# Substitutions in an antibody Fv directed at AcmA

The target is AcmA, the aklanonic acid methyl ester cyclase of *Streptomyces galilaeus*. The site considered here is a face of β-strands, bordered by loops and a short helical stretch, that mixes charged and hydrophobic side chains.

Target sequence: MSEQIAAVRRMVEAYNTGKTDDVADYIHPEYMNPGTLEFTSLRGPELFAINVAWVKKTFSEEARLEEVGIEERADWVRARLVLYGRHVGEMVGMAPTGRLFSGEQIHLLHFVDGKIHHHRDWPDYQGTYRQLGEPWPETEHRRP

Starting Fv sequence: VH: EVTLKESGPALVKPTQTLTLTCTFSGFSLDNFWIDYGWIRQPPGKALEWLANILSPEYKLYNPSLKNRLTISKDTSKNQVVLTMTNMDPVDTATYYCARIESEILDVWGQGTMVTVSS VL: DIQMTQSPSSLSASVGDRVTITCLASEDVRNWLAWYQQKPGKAPKLLIYAASSLESGVPSRFSGSGSGTDYTLTISSLQPEDFATYYCQQDNPHPWTFGGGTKVEIK

Folding the sequences together gives this model.
């Protein structure tokens, strides 16, 4: 197993456990996700830890990502994941519904110095909102 | 050899709906790594990104046009389809489909000219 | 949206000249920048991705450099087949946006 694929699997494990003590081992100091630009200027392991905490707060402590597929090309990794959760926290424009959901996500990760440096993810917004019984908000912000 | 071919030239009237088809060959549709997009270029002007469809079927649209655009993929026909509603003369352009690998537009179709006039 | 400003909009050059084209992003694009060549009546062709990575099959006289908001495409010794229009493009974040182009003409 490549070191880059192993790093992405550690990232998934961090989301599943909520534990972020060692994320600097695989998260670059300049790590960023463009979807967070509207909410914070933070970078690196601190930004990553906040994102992990947000998932647990919003979708419950039992929220988990399941790997469907993962491939590596040079210094990129692409992963197809499924998020399972219960909507228990406030999302942008949506009060908690208490509903269970599952949604596919595509993740693209670029590595610098053997660590995750640039991270893009594409959640299934329409499928998720349909499961939660709410319309897609017109004033939606880019997700963290 | 990977190839992409847009549907032939189109002449449409203002307010009509444009449907463009990109037919591709030379690779498997279940390639986990490959995405598709549409870009246009008005005569003598800059390129403008319109939409992407990511494997398996996640869709991204240029926000300035998203209420007018629909992108879809038909794997049984090796096709990606773009629909654009309420066409206007300012939408006159060459429309390109393209292959995307790792956010890179690495293979482009030849392009098809769409003219919108009354 | 991130605006991409290319300069110059056009230039005249001779075979063998060193040509430099610049691209200025309105925000830091963190090296997520590509360069394309387009000849009349043809689709764009990718030259450079990730600011400085040369696409397979592209001659080594093409190079990309820069960081942050300032990026440069250099042709070290212009050849007859290099007379074309060149575009930069950022892919960080969506919507992807292109520069206005730089037309390189024979002097």
């Amino acid at each position: 197993m490549s070191e880059q694929i192993a790093a992405v699997r550690r990232m998934v494990e961090a989301y599943n456990t909520g534990k972020t003590d060692d994320v600097a081992d695989y998260i670059h100091p300049e790590y960023m996700n463009p979807g967070t630009l509207e909410f914070t200027s933070l970078r690196g392991p601190e930004l990553f830890a906040i994102n992990v905490a947000w998932v647990k707060k919003t979708f419950s402590e039992e929220a988990r990502l399941e790997e469907v597929g993962i491939e590596e090309r040079a210094d990129w990794v692409r992963a197809r994941l499924v998020l399972y959760g219960r909507h228990v926290g406030e999302m942008v424009g949506m009060a908690p519904t208490g509903r269970l959901f599952s949604g596919e996500q595509i993740h693209l990760l670029h590595f610098v110095d053997g660590k995750i440096h640039h991270h893009r993810d594409w959640p299934d917004y329409q499928g998720t909102y349909r499961q939660l019984g709410e319309p897609w908000p017109e004033t939606e912000h880019r997700r963290p | 050899e990977v190839t992409l071919k847009e549907s032939g030239p189109a002449l449409v009237k203002p307010t009509q709906t444009l449907t463009l088809t990109c037919t591709f060959s030379g690779f498997s549709l279940d390639n986990f790594w490959i995405d598709y997009g549409w870009i246009r270029q008005p005569p003598g002007k800059a390129l403008e990104w319109l939409a992407n469809i990511l494997s398996p079927e996640y869709k991204l649209y240029n926000p300035s046009l998203k209420n007018r655009l629909t992108i879809s993929k038909d794997t049984s026909k090796n096709q990606v389809v773009l629909t654009m509603t309420n066409m206007d003369p300012v939408d006159t352009a060459t429309y390109y489909c393209a292959r995307i690998e790792s956010e890179i537009l690495d293979v482009w179709g030849q392009g098809t000219m769409v003219t919108v006039s009354s | 949206d991130i605006q991409m400003t290319q300069s110059p909009s056009s230039l005249s050059a001779s075979v063998g000249d060193r040509v430099t084209i610049t691209c200025l992003a309105s925000e830091d694009v963190r090296n997520w920048l590509a360069w394309y060549q387009q000849k009349p009546g043809k689709a764009p062709k990718l030259l450079i991705y990730a600011a400085s990575s040369l696409e397979s099959g592209v001659p080594s006289r093409f190079s990309g450099s820069g960081s942050g908001t300032d990026y440069t495409l250099t042709i070290s010794s212009l050849q007859p087949e290099d007379f074309a229009t060149y575009y930069c493009q950022q892919d960080n974040p969506h919507p992807w946006t292109f520069g206005g182009g730089t037309k390189v003409e024979i002097k």

Nothing here rests on measurement, as all structures and outcomes are computed. Numbering is sequential along each chain and follows no antibody scheme. Binder residues are marked heavy or light, and all others belong to the target. Each round makes substitutions in the template, the best design so far, and is compared with it.

## The heavy-chain loops

In round 1, the heavy N31E/Y58M/E101Q/S102G variant is predicted to bind about as poorly as the template. The substitutions add an acid to CDR-H1, replace a ring in CDR-H2, and remove a charge and a hydroxyl from CDR-H3. Neither the starting design nor the variant can be placed reliably on the target, so there are no contacts to compare.

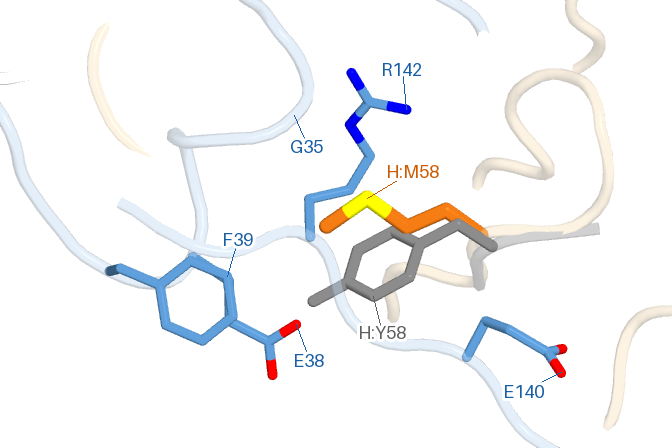
Heavy Y58M with the old binder laid onto the new pose, showing the old side chain in gray, the new one in orange, and target Glu38, Phe39, Glu140 and Arg142 in blue. Here and below, any dashes link polar atoms that lie close in one sampled model; a bond that most other predictions lack is treated as absent in the text.

In round 2, heavy W33F is modelled as an affinity-neutral change. This CDR-H1 position stays aromatic but loses size and its indole nitrogen, and the binding mode remains undefined.

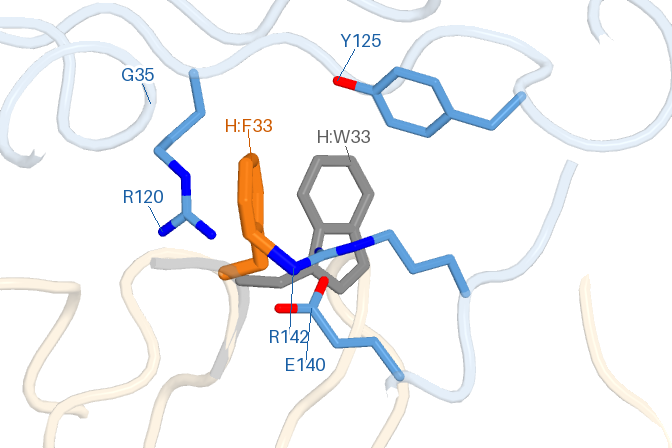
Heavy W33F with target Arg120, Tyr125, Glu140 and Arg142, the old binder overlaid on the new pose.

Round 3 enters heavy N31Y/E101W, with no predicted change from the template. Aromatic side chains in CDR-H1 and CDR-H3 offer more surface for burial, yet the Fv still finds no dependable position.

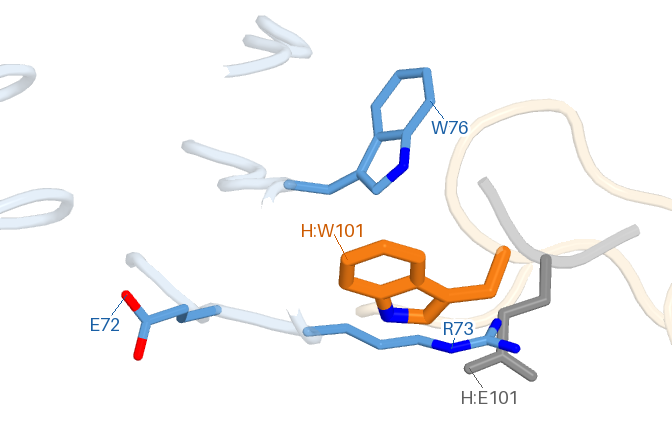
Heavy E101W beside target Glu72, Arg73 and Trp76.

## The light-chain loops and their heavy-chain partners

Round 4 compares heavy L54V/P56M and light R30V/D91Q with the template, and the computed outcome is flat. The variant reshapes CDR-H2 and removes a charge from each of CDR-L1 and CDR-L3. Its placement is as uncertain as before.

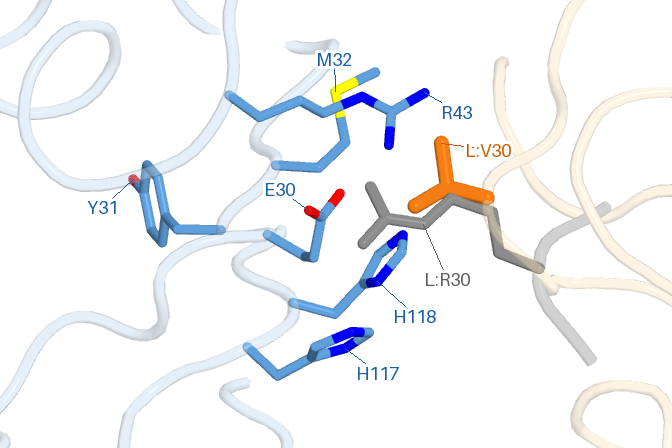
Light R30V beside target Met32, Arg43, His117 and His118.

In round 5, heavy Y58Q with light R30N/W32F is expected to leave the binder on par with the template. Neutral amides replace a CDR-H2 ring and the CDR-L1 arginine, and the CDR-L1 tryptophan gives way to a smaller ring. No convincing complex emerges.

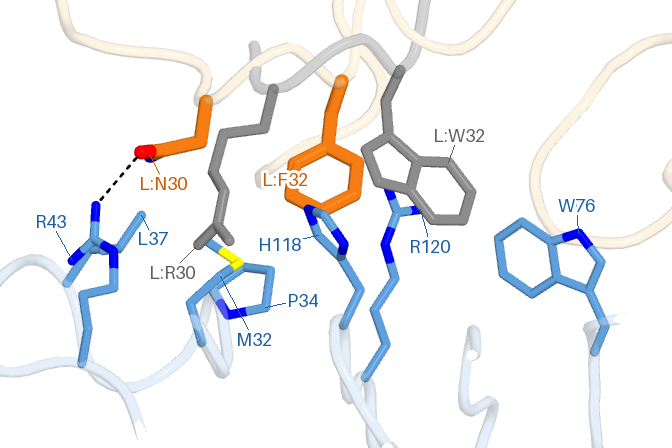
Light R30N/W32F among target Met32, Arg43, Trp76, His118 and Arg120.

In round 6, the light W96Y variant is predicted to bind just as poorly as the template. Trading an indole for a phenol in CDR-L3 leaves the orientation of the Fv unresolved.

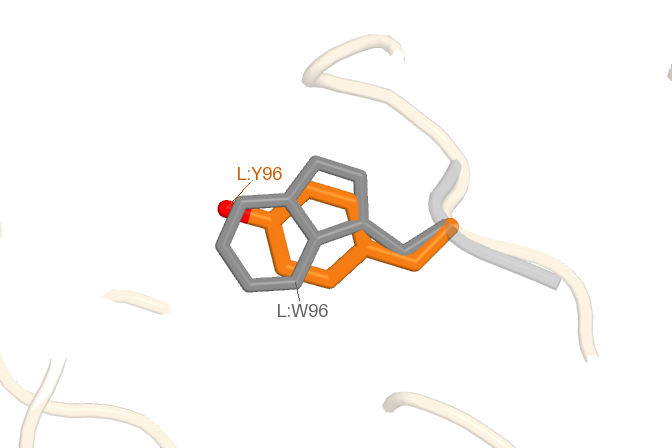
Light W96Y with the old binder overlaid on the new pose and no target residue near enough to draw.

In round 7, heavy W33D is computed to be neutral for affinity. A short acid at this CDR-H1 position does no more to define a pose than phenylalanine does, and the starting design remains the template. A tie between such poor designs says little about the value of the tryptophan.

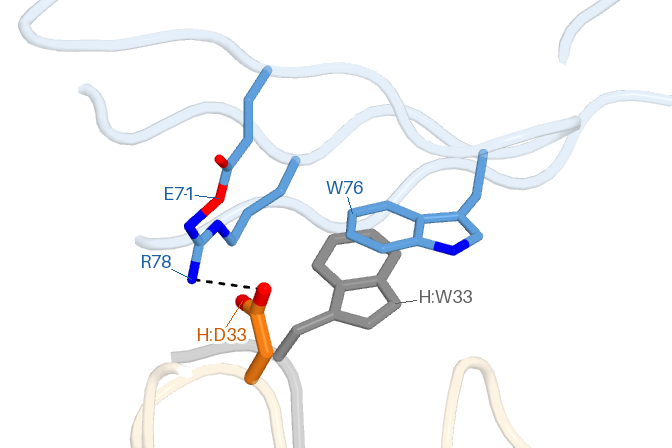
Heavy W33D with target Glu71, Trp76 and Arg78, the old binder overlaid on the new pose.

Round 8 enters light R30D, a large predicted improvement that becomes the template. The Fv now adopts a defined pose, in which light Asp30 of CDR-L1 only grazes target Met32, His117 and His118. Such slight contacts do not explain the size of the effect. Target Arg43 lies nearby, so reversing the charge plausibly turns repulsion into attraction. Neutral valine and asparagine bring no such gain in rounds 4 and 5, which suggests that the acid itself matters, although both come with other substitutions.

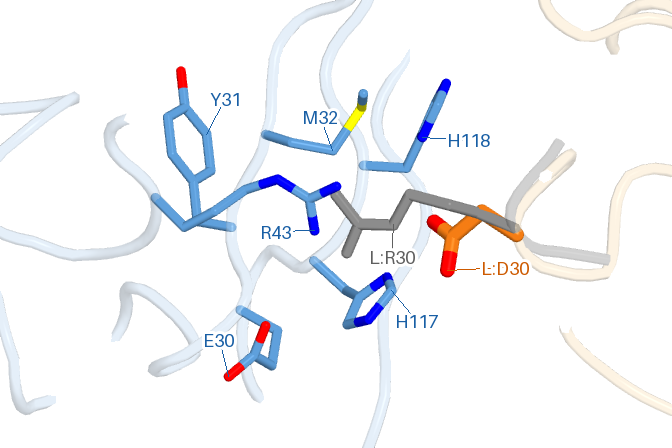
Light R30D beside target Met32, Arg43, His117 and His118.

## The strand face around target Arg78 and Arg120

Round 9 sets heavy F32Q/D35M/K59F and light D91Y against the template, and the computed outcome is strongly negative. In the template, heavy Phe32 of CDR-H1 lies across target Gly69 to Glu71 and Arg78 to Arg80. Heavy Asp35 forms a salt bridge with Arg78, light Asp91 forms one with Arg120, and heavy Lys59 has no lasting contact. The variant no longer holds a reliable pose. Removing the ring and both acids is a likely cause, but their shares cannot be separated.

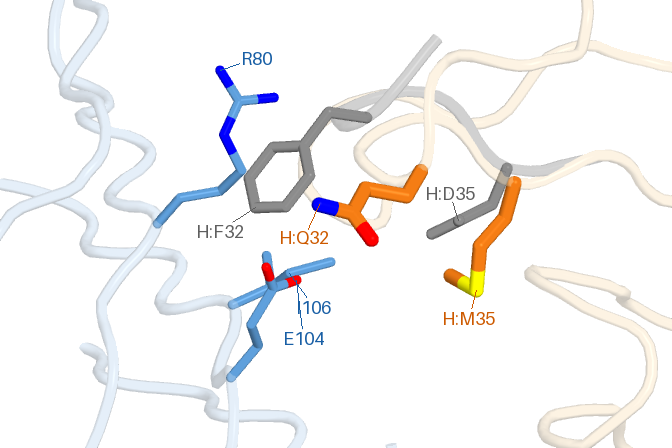
Heavy F32Q/D35M with target Arg80, Glu104 and Ile106, the old binder overlaid on the new pose.

In round 10, heavy E103V with light W32H probably makes the binder inferior in predicted binding. Heavy Glu103 of CDR-H3 pairs with target Arg120 and rests against Trp122, whereas valine keeps only packing against Arg120. Histidine at light position 32 hydrogen-bonds to His118 and Arg120 but gives up the tryptophan's contacts with Trp76 and His110. New contacts elsewhere, including a salt bridge from heavy Lys59 to Glu138, appear not to compensate, and the template stays.

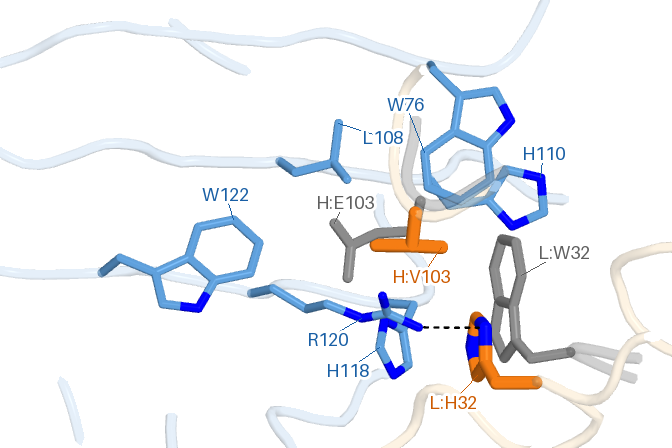
Light W32H and heavy E103V among target Trp76, His110, His118, Arg120 and Trp122.

In round 11, the heavy E57V variant is predicted to bind worse. The CDR-H2 glutamate has no persistent partner, and valine merely brushes target Glu104. Its neighbours change more: heavy Tyr58 gains hydrogen bonds to the backbone of Glu104 and Gln105, while heavy Phe32 and Pro56 lose Arg80 and heavy Ser55 loses its backbone hydrogen bond to Arg78. The cost may therefore come from a shift in how the loop sits.

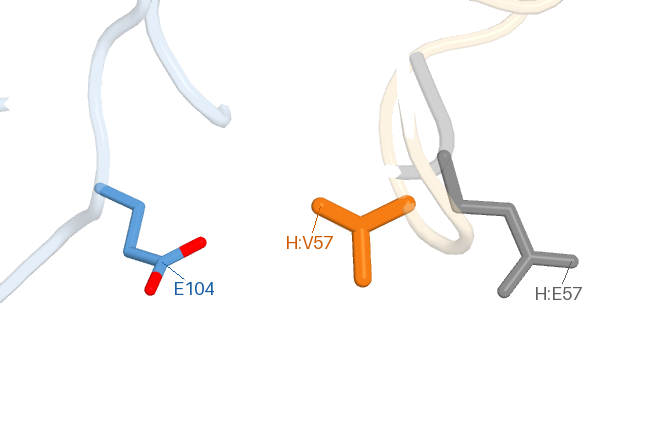
Heavy E57V beside target Glu104.

In round 12, heavy F32Y/W33D is modelled as roughly affinity-neutral and is not kept. In the template, heavy Phe32 and Trp33 cover the strands around target Glu71 and Arg78. The variant takes a different pose, with heavy Tyr32 against Leu37 and Glu38, and heavy Asp33 paired with Arg142 but close to the like charge of Glu138. The tie thus compares different binding modes and does not show that the original one tolerates these substitutions.

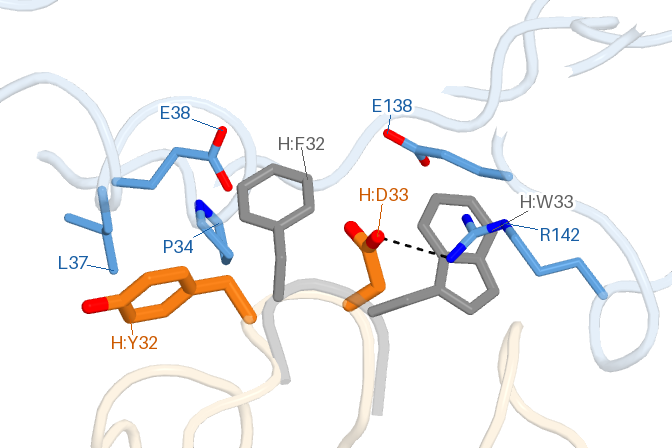
Heavy F32Y/W33D with target Leu37, Glu38, Glu138 and Arg142, the old binder overlaid on the new pose.

## CDR-H1 and the CDR-L3 edge

Round 13 enters heavy N31D with light N92F, a large predicted improvement that is carried forward. Both asparagines make only glancing contact. Heavy Asp31 now forms a salt bridge with target Arg73, although heavy Glu101 loses its packing there. Light Phe92 settles against Met32, Pro34, Leu37 and His118, and its backbone hydrogen-bonds to Arg120. An acid suits the arginine and a ring suits the largely nonpolar helical edge, so either or both may account for the gain.

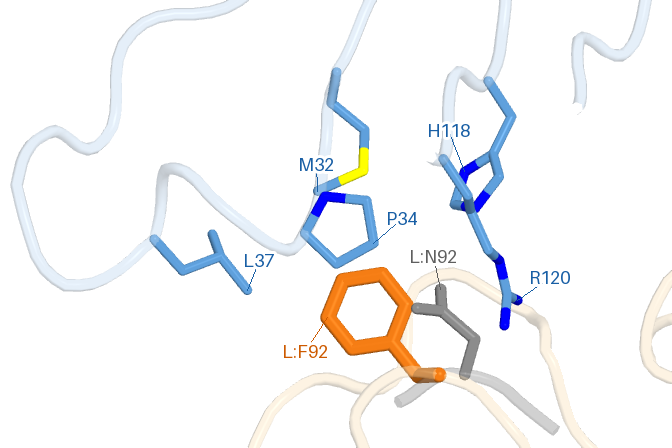
Light N92F among target Met32, Pro34, Leu37, His118 and Arg120.

Round 14 compares light H94Q with the template, and the computed outcome is about flat. The CDR-L3 histidine only skims target Trp122, and glutamine finds no regular partner, so little seems to be at stake in the exchange. A hydrogen bond appears between heavy Asn67, in the framework, and Glu138. The template is unchanged.

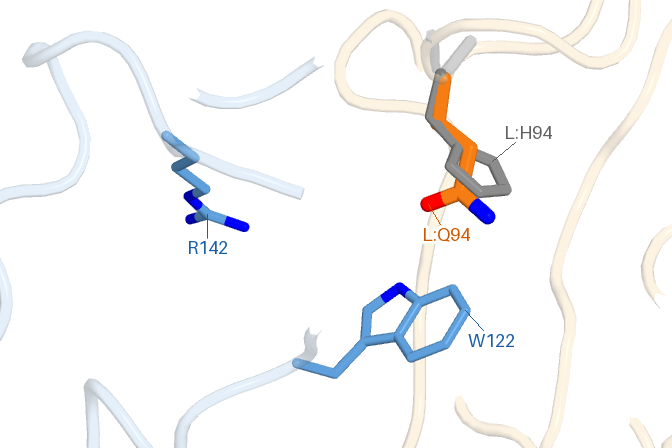
Light H94Q beside target Trp122 and Arg142.

In round 15, heavy W33Y/D35K is expected to make the binder far inferior to the template. Heavy Trp33 hydrogen-bonds to target Glu71 and spans Glu71 to Arg73 and Trp76 to Arg78, while heavy Asp35 pairs with Arg78. The variant cannot be placed with confidence. Lysine would bring a positive charge toward that arginine and tyrosine would cover less of the strands, but this round isolates neither effect.

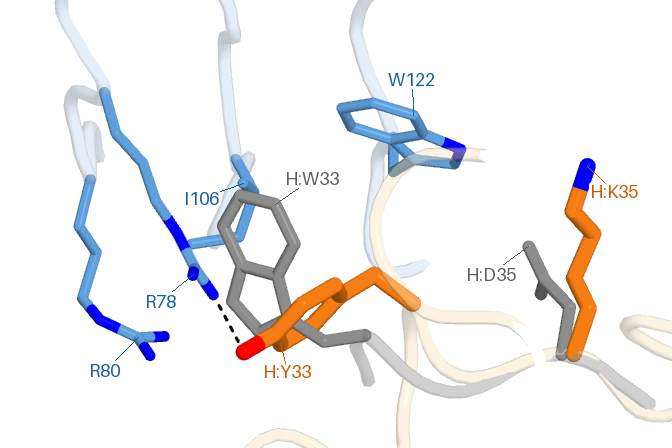
Heavy W33Y/D35K with target Arg78, Arg80, Ile106 and Trp122, the old binder overlaid on the new pose.

## CDR-H2 and the surface around target Ile106

In round 16, the variant with heavy Y58I/S102I and light H94Y is predicted to bind better and becomes the template. Heavy Ile58 loses the tyrosine's hydrogen bond to the backbone of target Pro123, but keeps its packing with Ile106, Trp122 and Pro123 and extends it to Glu104, Gln105 and Asp124. Heavy Ile102 meets Trp76, as serine does, with a more hydrophobic side chain. Light Tyr94 makes only faint contact with Arg120 and Trp122. Broader packing plausibly outweighs the losses elsewhere, which include a salt bridge from light Asp30 to Arg43 and the backbone hydrogen bond from heavy Ser55 to Arg78.

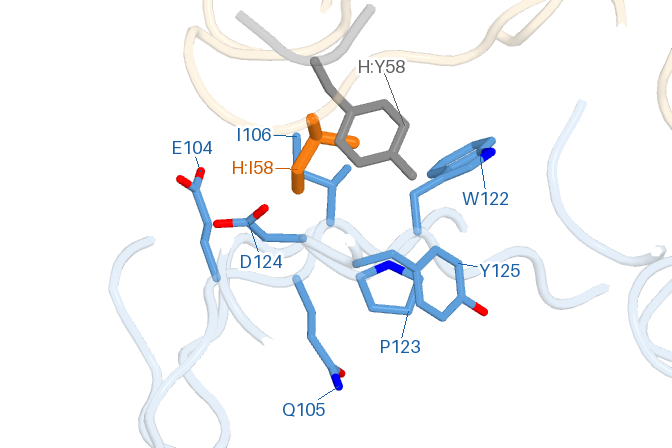
Heavy Y58I among target Glu104, Gln105, Ile106, Trp122, Pro123 and Asp124.

In round 17, heavy S55T/E57V with light D91Y/P93L is modelled as slightly affinity-enhancing and is adopted. Heavy Thr55 turns a marginal contact with target Ile106 into packing. Heavy Val57 lies against Glu104 and Asp124 and removes a negative charge from beside the latter. Light Leu93 reaches Pro34 and Arg143, which proline does not, while light Tyr91 loses the backbone hydrogen bond to Arg120. Since heavy E57V alone is unfavorable in round 11, either its new surroundings suit it better or the other substitutions offset its cost.

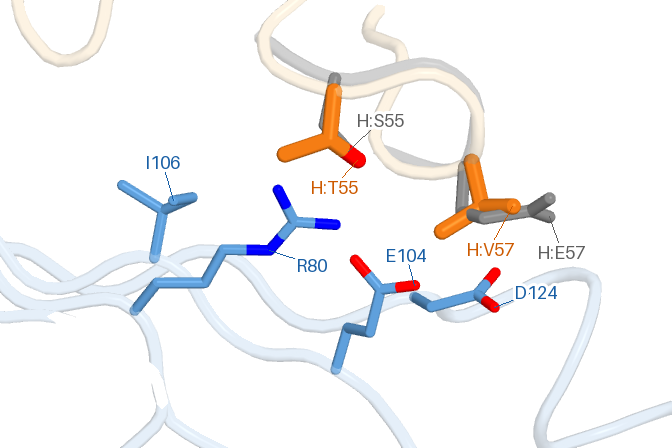
Heavy S55T/E57V among target Arg80, Glu104, Ile106 and Asp124.

## Aromatic contacts along target Gly69 to Arg80

Round 18 sets heavy F32Y/T55N and light Y91W/F92W against the template, and the computed outcome is negative. Heavy Tyr32 hydrogen-bonds to the backbone of target Arg78 to Arg80 but loses the phenylalanine's packing with Gly69 and Ile70. Heavy Asn55 adds a hydrogen bond to Glu104, light Trp91 bonds through its backbone to Arg120, and light Trp92 adds contact with His118. Meanwhile, light Trp32 parts from Trp76. Lost packing and the cost of burying polar groups may outweigh the new bonds, though the contacts identify no single cause.

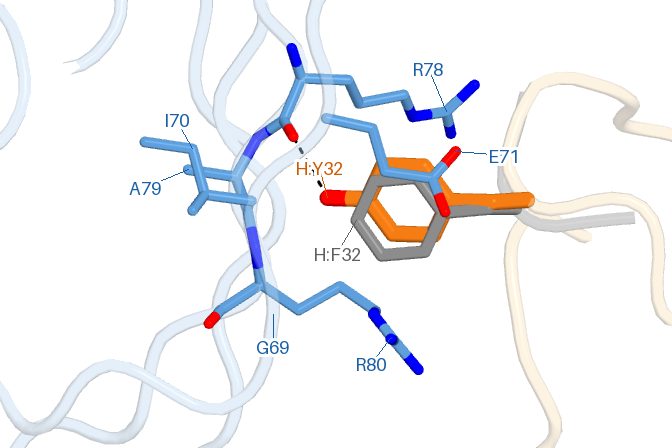
Heavy F32Y against target Gly69 to Glu71 and Arg78 to Arg80.

Round 19 enters heavy F32L/I102W with light W32L, a predicted regression from the template. Heavy Leu32 retains only target Arg80 from the phenylalanine's broad footprint, and light Leu32 keeps Trp76 but loses His118 and Arg120. Heavy Trp102 spreads beyond the isoleucine's Trp76 and Leu108 to cover Glu71 to Arg73, Val77 and Arg78. Heavy Trp33 in turn leaves Glu72, Arg73 and Trp76 for Gly69 and Ile70. The new indole appears mainly to displace an existing one, while both leucines cover less than the rings they replace.

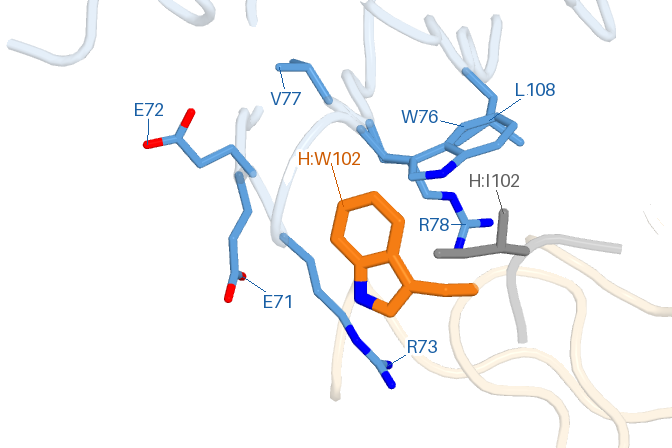
Heavy I102W against target Glu71 to Arg73, Trp76 to Arg78, and Leu108.

## The whole interface

The best design is the round 17 template, which is predicted to bind far better than the start and has a confidently modelled interface. It carries heavy N31D/S55T/E57V/Y58I/S102I and light R30D/D91Y/N92F/P93L/H94Y.

Best Fv sequence: VH: EVTLKESGPALVKPTQTLTLTCTFSGFSLDDFWIDYGWIRQPPGKALEWLANILTPVIKLYNPSLKNRLTISKDTSKNQVVLTMTNMDPVDTATYYCARIEIEILDVWGQGTMVTVSS VL: DIQMTQSPSSLSASVGDRVTITCLASEDVDNWLAWYQQKPGKAPKLLIYAASSLESGVPSRFSGSGSGTDYTLTISSLQPEDFATYYCQQYFLYPWTFGGGTKVEIK

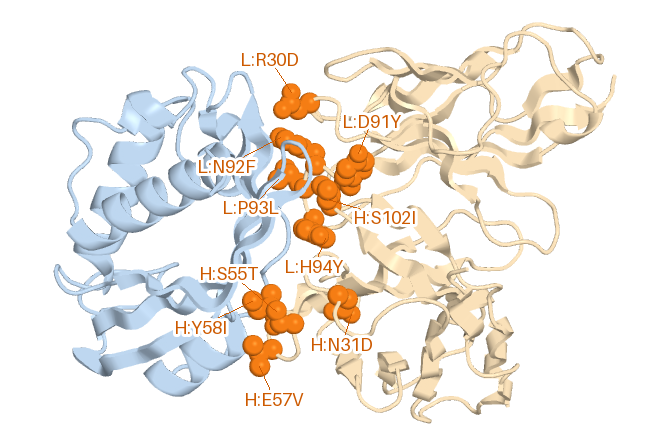
The whole complex, with the target in pale blue, the binder in pale orange, and side chains that differ from the start as orange spheres.

The predictions favor broad nonpolar coverage of the strands. Heavy Phe32 and Trp33 supply aromatic surface around target Glu71 and Arg78, and light Trp32 does so over Trp76, His118 and Arg120. Aliphatic side chains suit the adjoining surface, with heavy Leu54, Ile58 and Leu60 around Ile106 and Trp122, and heavy Ile102 against Trp76 and Leu108. At the edge, light Phe92 and Leu93 cover the patch around Pro34, while light Tyr94 meets the target's tail from Arg142 to Pro144.

They also favor acids facing the target's arginines, with heavy Asp35 at Arg78 and heavy Glu101 at Arg73. Light Asp30 gives the only large gain traceable to a single substitution, although it is not among the best design's steady contacts.

The predictions argue against arginine at light position 30. They also disfavor combinations that remove heavy Asp35 or shrink the aromatic side chain at position 32 of either chain, and those that trade established packing for extra hydrogen bonds.